Mutating a nanobody against a Rhodococcus DUF5642 protein

The starting design was a nanobody (VHH) that sat across strands and neighbouring loops of a DUF5642 domain-containing protein from Rhodococcus sp. SBT000017. All structures and outcomes here were computed, not measured.

Target sequence: MTMPSHSIGKVNRVSALHRTRLVSSLLGLTLLLTGCSQQEIDQSEPEEVSIDISRLAELERTVPAGGEFHYNGRTVTADDFAATQQQSLDSLTVSPPECGKVGSSGEMLPAGTAVESVSVALPGSFVTLSAQELPTPRVRRPADSPDCSRFSFTGEAGEGISVPTEPAVIADADNTGTRTMTFAADGKAADQYGFISWLDDTHVVTAIVLPREESSPGQLYVNPESGRELLVAAASLVRR

Starting nanobody: EVQLVESGGGLVQAGGSLRLSCVASGITSELPNMAWYRQPPGNERDWVATILLIKTIYADSVKGRFTVSRDNAKNTLYLQMNSLEPEDTATYYCWDPFRLIWGQGTLVTVSS

Predicted structure:
């Protein structure tokens, strides 16, 4: 297959994301954070709303002493985003099985979603945050959809469980928190946390919190509070 | 600025070994969830291996022959490639999925 001939100097492409299904490890929360694109999709800028996702980059001023900030850039979800995420989920055995479908644990991001992303390395934790703007209002799951706030999974890396946890508290937002725990056959274990806050039907902010160091040999657990605090700050920034 | 720089590629006969390095520059923190990819000549980039929090996982085509390791003190990810085959000929890239950074790549050529 020949390389695409559409080389545009300012296009941010993440051409390998459809092949990185195992990189960030987990299900519902990674779907919102990895709003990446093989090809930049033309994003129309409608009349200005009160939320500006580009302000997420200002989070740098909020990072505590000893923390490191990185602006990851702005991307737009590709036409094949959902298929790419489904391929990652297909590498897992999920229970209940209906929770192994893209969108089962939350609203699915459509193609053309703009994503601003930043990363913060803190003592003991690594936090990746995004602010996202959908091209059209989110499509809510039907009221009779299966409950996928809690599920288990098995894959090559081991097994795991995803469960609800206390969300970030952001006023006038739909706040969700998830803890995902994974266990390898050799006894190693890790957790991670994901926080999602829908600010309105076209804007969402997210955080993933990962451990950076072992809590004990082979055990990587993390305190999620810095992720909740950074997400509150992110929501405040984009709403100004 | 954060950059990833691969090195260690070259020409090797089938059955041989090479060790690739991926050094992060401009980063003072750990390299979480790094991955190796490769792009055979004229083909798309293929996934090779991912180092996750608790386990490294490999593509079926390289299991048992390739090993990923990490030296966090040096901000370096390694790919040890053994029992190389001509089909392993490719440009090899490291990838940081959170910062969305690719390295420049290092070419491995395996002659029959």
């Amino acid at each position: 297959m020949t390389m695409p001939s559409h080389s545009i100097g300012k296009v941010n492409r993440v051409s390998a994301l459809h092949r990185t299904r195992l990189v960030s490890s987990l299900l519902g929360l990674t779907l919102l954070l990895t709003g990446c694109s093989q090809q930049e999709i033309d994003q129309s800028e409608p009349e200005e709303v009160s939320i500006d996702i580009s302000r997420l980059a200002e989070l740098e001023r909020t990072v505590p002493a000893g923390g490191e900030f990185h602006y990851n850039g702005r991307t737009v979800t590709a036409d094949d985003f959902a298929a790419t995420q489904q391929q990652s989920l297909d590498s897992l055995t999920v229970s209940p099985p209906e929770c192994g479908k893209v969108g089962s644990s939350g609203e699915m991001l459509p193609a053309g979603t703009a994503v601003e992303s930043v990363s913060v390395a803190l003592p003991g934790s690594f936090v990746t945050l995004s602010a996202q703007e959908l091209p059209t209002p989110r499509v809510r799951r039907p009221a009779d959809s299966p409950d996928c706030s809690r599920f288990s999974f098995t894959g090559e890396a081991g097994e795991g469980i995803s469960v609800p946890t206390e969300p970030a508290v952001i006023a006038d937002a739909d706040n969700t928190g998830t803890r995902t725990m994974t266990f390898a056959a050799d006894g190693k274990a890790a957790d991670q946390y994901g926080f999602i806050s829908w600010l309105d039907d076209t804007h969402v902010v997210t955080a993933i919190v990962l451990p950076r160091e072992e809590s004990s040999p082979g055990q990587l657990y993390v305190n999620p509070e810095s992720g909740r605090e950074l997400l509150v700050a992110a929501a405040s920034l984009v709403r100004r | 600025e954060v950059q990833l720089v691969e090195s260690g590629g070259g020409l090797v006969q089938a059955g041989g070994s090479l060790r690739l390095s991926c050094v992060a520059s401009g980063i003072t923190s750990e390299l979480p969830n790094m991955a190796w990819y490769r792009q055979p000549p004229g083909n798309e980039r293929d996934w090779v291996a991912t180092i996750l929090l608790i386990k490294t996982i490999y593509a079926d085509s390289v299991k048992g022959r390739f090993t990923v390791s990490r030296d966090n003190a040096k901000n370096t990810l390694y790919l040890q490639m053994n029992s190389l085959e001509p089909e392993d000929t490719a440009t090899y890239y490291c990838w940081d999925p959170f910062r969305l950074i690719w390295g420049q790549g290092t070419l491995v050529t395996v002659s029959s």

Numbering runs sequentially along each chain, without an antibody scheme. CDR1 hydrogen-bonded to target Glu68 and formed a salt bridge with target Arg212. In CDR2, Leu53 and Ile54 covered a largely hydrophobic target patch around Phe183, Ala190 and Leu210. CDR3 lay against target His70, Asn72 and Phe126.

1. The first round tried Ser29Asp/Leu53Ile/Ile101Thr. Ser29's backbone had bonded to target Glu68, Leu53 had rested on target Ala190, Leu210 and Pro211, and Ile101 had grazed target His70. The predicted consequence for complex formation was a loss. The pose shifted, and Ile53 met target Leu220 instead. Asp29 paired with target Arg212 but sat near Glu68, where repulsion may have offset the benefit.

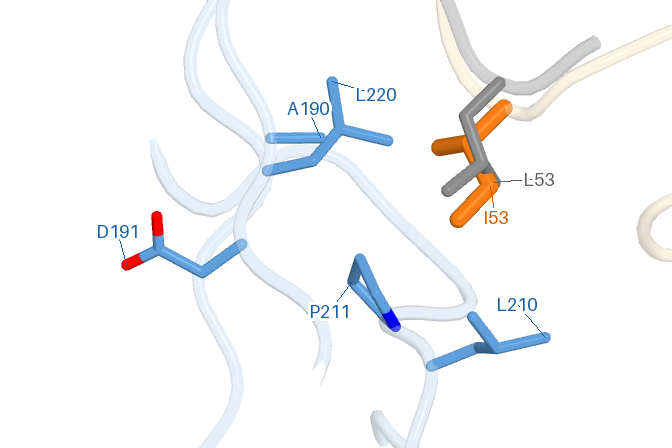
Leu53Ile, with the old side chain gray, the new one orange, and target residues including Ala190, Leu210, Pro211 and Leu220 blue. Dashes in these pictures mark polar contacts in a single prediction; only those that persist from model to model count as bonds in the text.

2. Leu52Ala/Trp95Asn/Ile101Thr changed lightly engaged residues: Leu52 and Ile101 had brushed target Ala157 and His70 respectively, and Trp95 had no lasting contact. Predicted binding was much lower than for the starting design. No reliable pose emerged. The old contacts don't explain this, though Trp95 may have supported the nanobody's own fold.

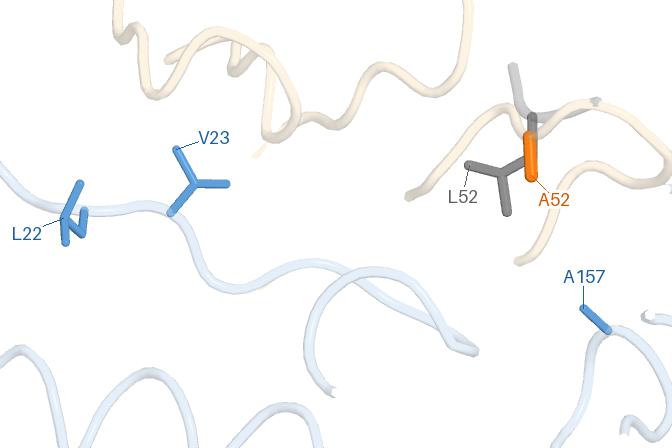
Leu52Ala with target Leu22, Val23 and Ala157.

3. Next came Glu30Asp/Leu52Tyr/Ile57Thr. Glu30 had paired with target Arg212, Leu52 had skimmed target Ala157, and Ile57 had leaned on target Glu156 and Ala157. Modelled affinity stood above the starting design's, making this the best design so far, with all three mutations carried forward. In a shifted pose, Asp30 kept the salt bridge and Thr57 touched little. Tyr52 packed against target Ser24 and Leu210 and hydrogen-bonded to target Gln192. A ring tipped with a hydroxyl plausibly suited this mixed surface, although it was not tested alone.

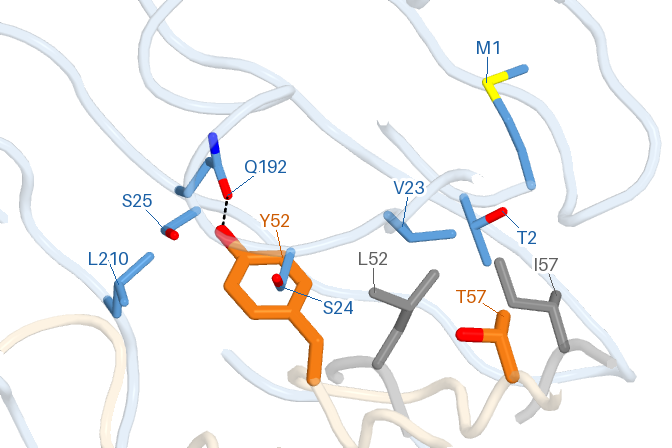
Leu52Tyr/Ile57Thr with target Val23, Ser24, Gln192 and Leu210.

4. Tyr52Ile/Leu53Val/Ile54Phe replaced the CDR2 stretch that had covered target Gln192, Leu210, Pro211 and the patch around Phe183. For complex formation, the prediction was a large loss. The nanobody shifted: Ile52 met target Leu26, Val53 made only glancing contacts, and Phe54 kept just part of the patch. Losing the hydroxyl and reshaping the hydrophobic surface probably spoiled the fit.

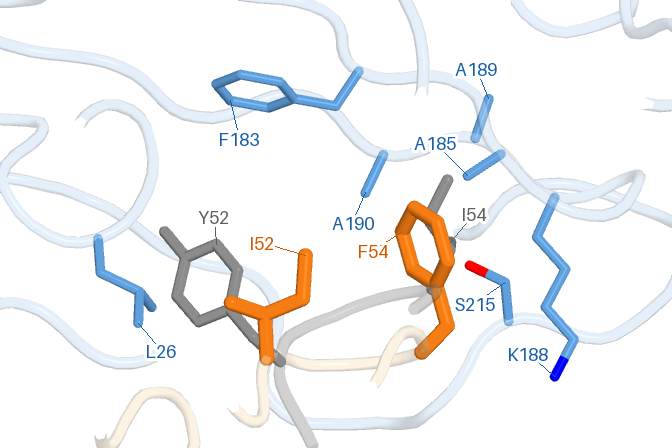
Tyr52Ile/Ile54Phe with target Leu26, Phe183, Ala185 and Lys188.

5. Before Ser29Gly/Ile54Met/Lys55Glu, Ser29 had bonded to target Glu68, Ile54 had filled the target's Phe183 patch, and Lys55 had paired with target Asp186. Computed binding was much lower. The variant could not be placed with confidence. Putting an acid where lysine had faced an aspartate may have hurt, as may the flexibility of glycine and methionine.

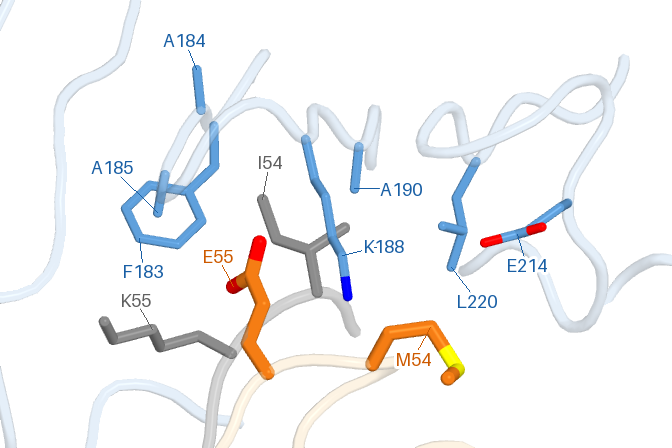
Ile54Met/Lys55Glu laid onto the earlier pose, with target Phe183, Lys188, Ala190 and Leu220.

6. This round made Ile27Leu/Tyr52Asn/Ala59Ile. Ile27 had touched target Glu68, Tyr52 had engaged target Ser24, Gln192 and Leu210, and Ala59 had no regular partner. Predicted affinity stood below that of the best design so far. The nanobody docked differently, with Leu27 on target His70, Ile59 grazing target Arg19 and Asn52 disengaged. Asparagine was probably too short to stand in for tyrosine.

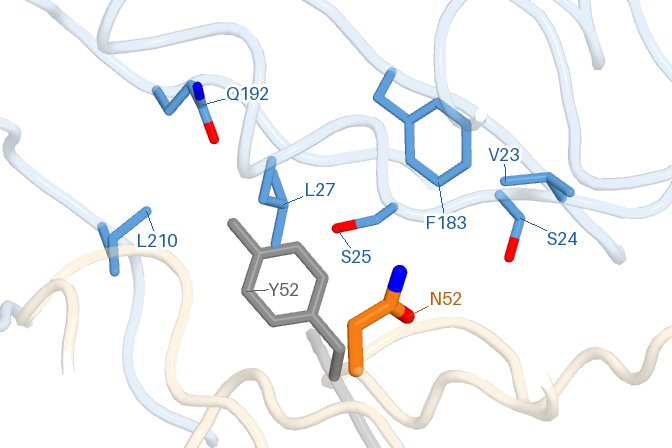
Tyr52Asn with target Ser24, Phe183, Gln192 and Leu210.

7. In Pro32Lys/Thr50Asp/Ile101Thr, the first two residues had only brushed target Arg212 and Ser24, while Ile101 had rested on target His70. The modelled effect on complex formation was a large loss. With no dependable pose, the cause was uncertain, but lysine could have repelled target Arg212, and removing proline could have loosened CDR1.

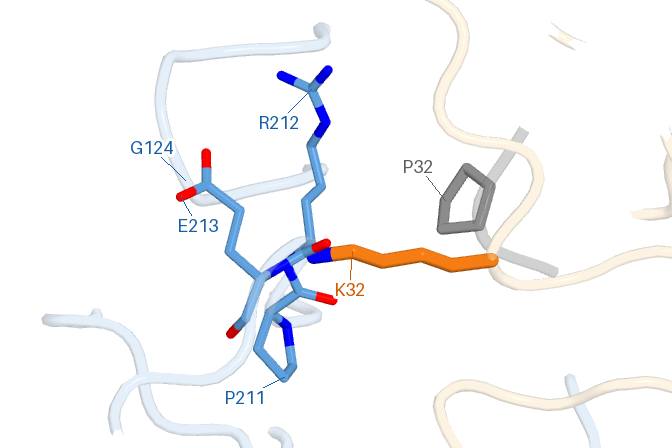
Pro32Lys laid onto the earlier pose, with target Pro211, Arg212 and Glu213.

8. Ser29Ile/Tyr52Trp/Leu100Phe enlarged three side chains. Ser29 and Tyr52 had hydrogen-bonded to target Glu68 and Gln192, and Leu100 had lain against target Asn72. Binding was predicted to be much lower. In the shifted pose, Ile29 had no stable partner, Trp52 met target Leu27 and Phe183, and Phe100 met target Leu29 and Val115. The new hydrophobic contacts apparently did not repay the lost hydrogen bonds.

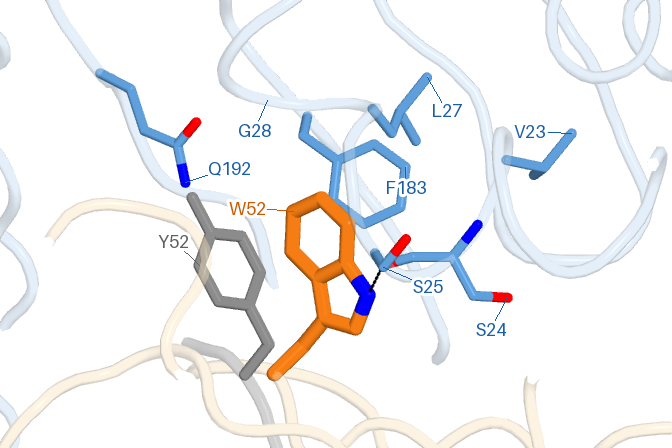
Tyr52Trp with target Ser24, Leu27, Phe183 and Gln192.

9. Thr28Phe/Phe98His/Ile101Phe followed. Thr28 had bonded to target Glu68, Phe98 had packed against target Phe126, Thr128 and Leu210, and Ile101 against target His70. Expected affinity fell far below that of the best design so far. The pose shifted, with Phe28 spreading over target His70 and Phe126 and Phe101 reaching target Asn72. His98 lacked the old contact with target Phe126 and the backbone bond to Asn72. The added rings may have crowded CDR3 out of position.

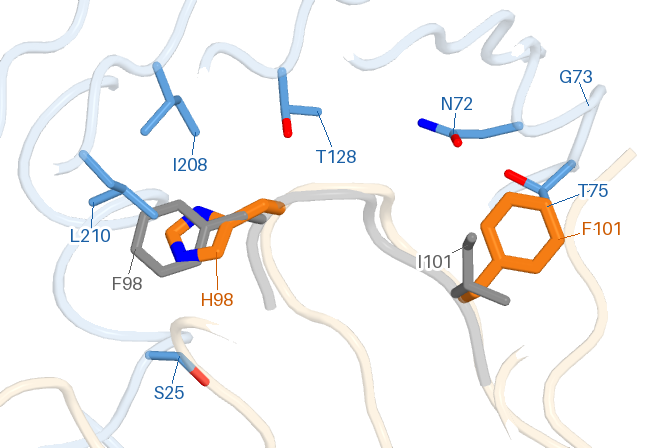
Phe98His/Ile101Phe, the old binder laid onto the new pose, with target Asn72, Thr75, Thr128 and Leu210.

10. Ahead of Asn33Phe/Tyr52Phe/Ile54Leu, Asn33 had skimmed target Leu210, Tyr52 had bonded to target Gln192, and Ile54 had covered the target's Phe183 patch. The computed result was a large loss in complex formation. No trustworthy pose was found. The missing hydroxyl, the altered branching at 54 or the bulk at 33 could each have contributed.

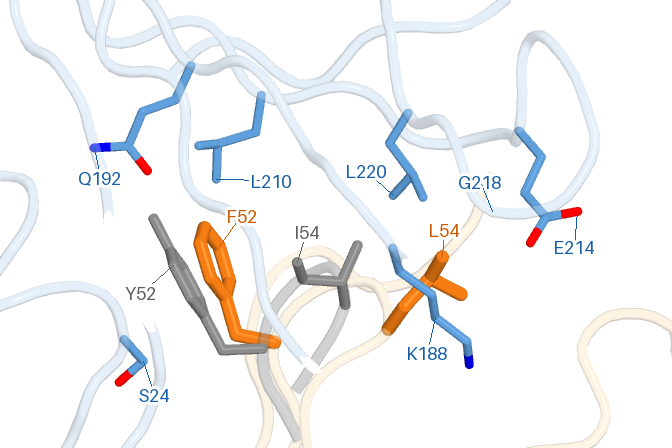
Tyr52Phe/Ile54Leu laid onto the earlier pose, with target Lys188, Gln192, Leu210 and Leu220.

11. Ile27Leu/Ser29Ala/Pro32Val stayed within CDR1, where Ile27 and Ser29 had contacted target Glu68 and Pro32 had grazed target Arg212. Modelled binding was much lower. The pose shifted, leaving Leu27 and Val32 with faint contacts and Ala29 with nothing steady. Binder Thr28 also lost its backbone bond to target Glu68, suggesting that the loop's hold on that acid mattered.

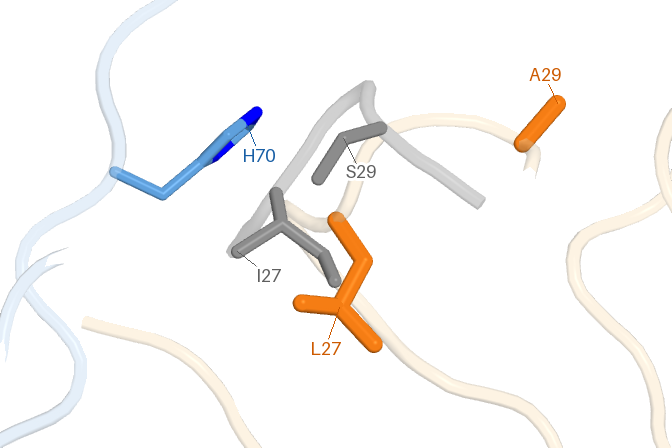
Ile27Leu/Ser29Ala, the old binder laid onto the new pose, with target His70.

12. Tyr52Leu/Phe98Tyr/Arg99Glu altered two loops. Tyr52 had bonded to target Gln192, Phe98 and Arg99 had shared target Phe126, and Arg99 had also touched target His70. Predicted affinity stood far below that of the best design so far. The complex had no convincing pose. Besides the loss of Tyr52, an acid at 99 may have been unwelcome near target Glu68.

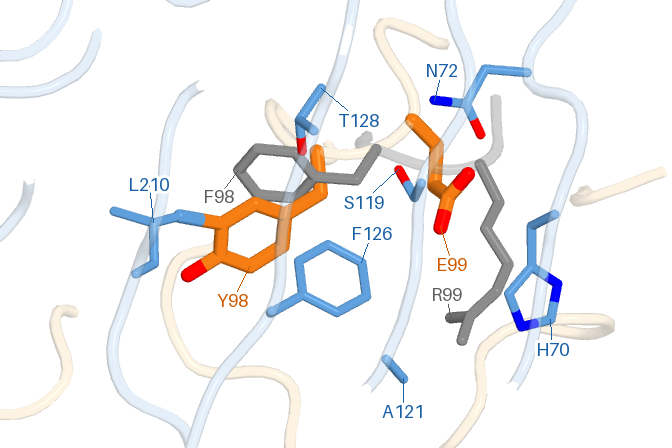
Phe98Tyr/Arg99Glu with target His70, Asn72, Phe126 and Thr128.

13. With Ser29Asn/Thr50Ser/Tyr52Leu, the outgoing residues had respectively bonded to target Glu68, brushed target Ser24 and bonded to target Gln192. Complex formation showed a predicted loss. The nanobody took a different pose in which none of the new residues held a contact, perhaps because the old hydrogen bonds had helped orient it.

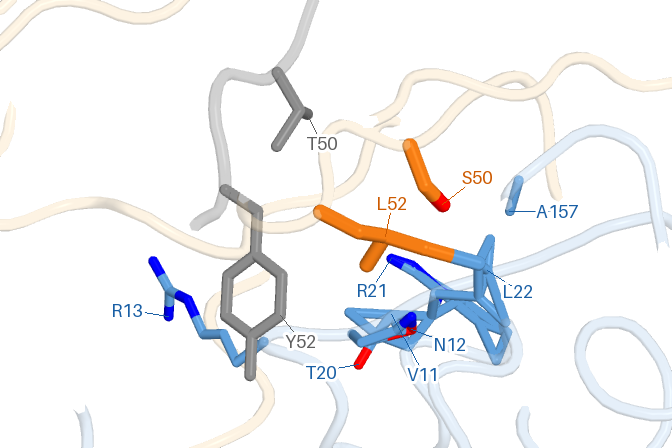
Thr50Ser/Tyr52Leu with target Thr20, Arg21, Leu22 and Ala157.

14. Then came Asp30Glu/Pro97Gly/Leu100Glu. Asp30 had paired with target Arg212, Pro97 had no lasting contact, and Leu100 had rested on target Asn72. Computed binding was higher, and all three mutations were carried forward in the new best design so far. The pose shifted. Glu30 kept the salt bridge and packed against target Phe126 and Arg212, while Glu100 stayed on target Asn72 and hydrogen-bonded to target Ser117. Glutamate's reach probably allowed both packing and polar bonding. Gly97 had no steady partner but may have let CDR3 settle.

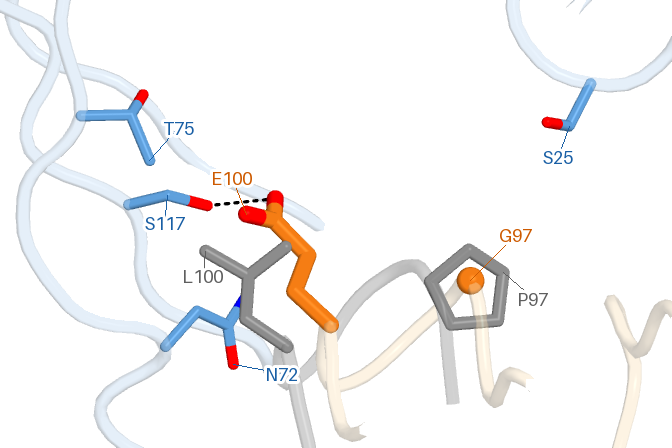
Pro97Gly/Leu100Glu with target Ser25, Asn72, Thr75 and Ser117.

15. Glu30Asp/Tyr52Asn/Phe98Leu shortened three side chains. Glu30 had engaged target Phe126 and Arg212, Tyr52 target Gln192 and Leu210, and Phe98 target Ser119, Val120, Phe126 and Val127. Modelled affinity stood below that of the best design so far. In a shifted pose, Asp30 and Asn52 scarcely reached the target. Leu98 kept its backbone bond to target Asn72 but lost both valines. Aspartate at 30 had been accommodated in round 3, so the combined shortening seemed the likelier cause.

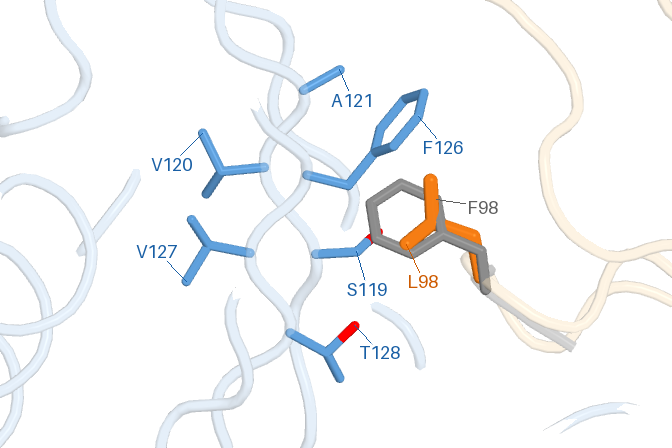
Phe98Leu with target Ser119, Val120, Phe126 and Val127.

16. Glu30Leu/Tyr52Leu/Ile54Arg replaced the partners of target Arg212, Gln192 and the Phe183 patch. The predicted consequence was a large loss in complex formation. In a different pose, Leu30 occupied that patch, Leu52 met target Leu27, and Arg54 bonded to target Glu156, Ala157 and Asp186. These new polar links apparently could not make up for the lost arrangement.

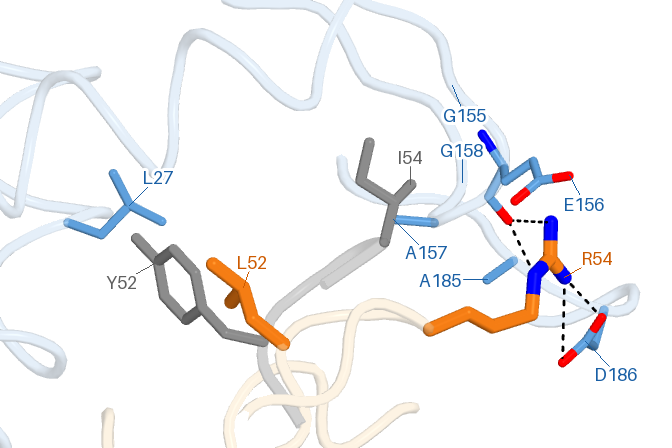
Tyr52Leu/Ile54Arg, the old binder laid onto the new pose, with target Leu27, Glu156, Ala157 and Asp186.

The best design overall came from round 14 and had a confidently predicted interface. It differed from the start by Leu52Tyr/Ile57Thr/Pro97Gly/Leu100Glu, since position 30 had returned to glutamate.

Final nanobody: EVQLVESGGGLVQAGGSLRLSCVASGITSELPNMAWYRQPPGNERDWVATIYLIKTTYADSVKGRFTVSRDNAKNTLYLQMNSLEPEDTATYYCWDGFREIWGQGTLVTVSS

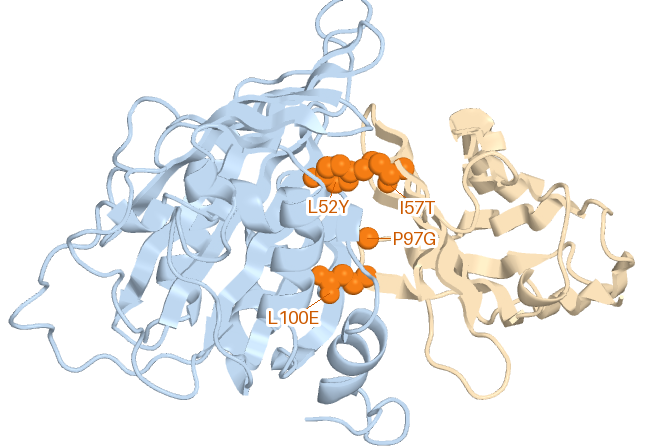
The final complex, with the target pale blue, the binder pale orange and side chains that differ from the start as orange spheres.

Mutations always came in groups, so each position's preference is an inference. In CDR1, the predictions favored small hydroxyl residues, Thr28 and Ser29, against target Glu68, and an acid at 30 for target Arg212. In CDR2, they favored Tyr52 spanning target Gln192 and Leu210, with aliphatic Leu53 and Ile54 on the adjoining hydrophobic patch. In CDR3, they favored aromatic Phe98 on target Phe126, Arg99 by target Glu68 and His70, Ile101 on that same histidine, and Gly97 together with Glu100 reaching target Ser117.

The predictions argued against replacing Ser29, Tyr52 or Ile54, even with similar residues, since every round that did so fared worse. They also disfavored combinations that reversed the charge at binder positions 55 or 99, or added aromatic bulk at 28, 100 or 101.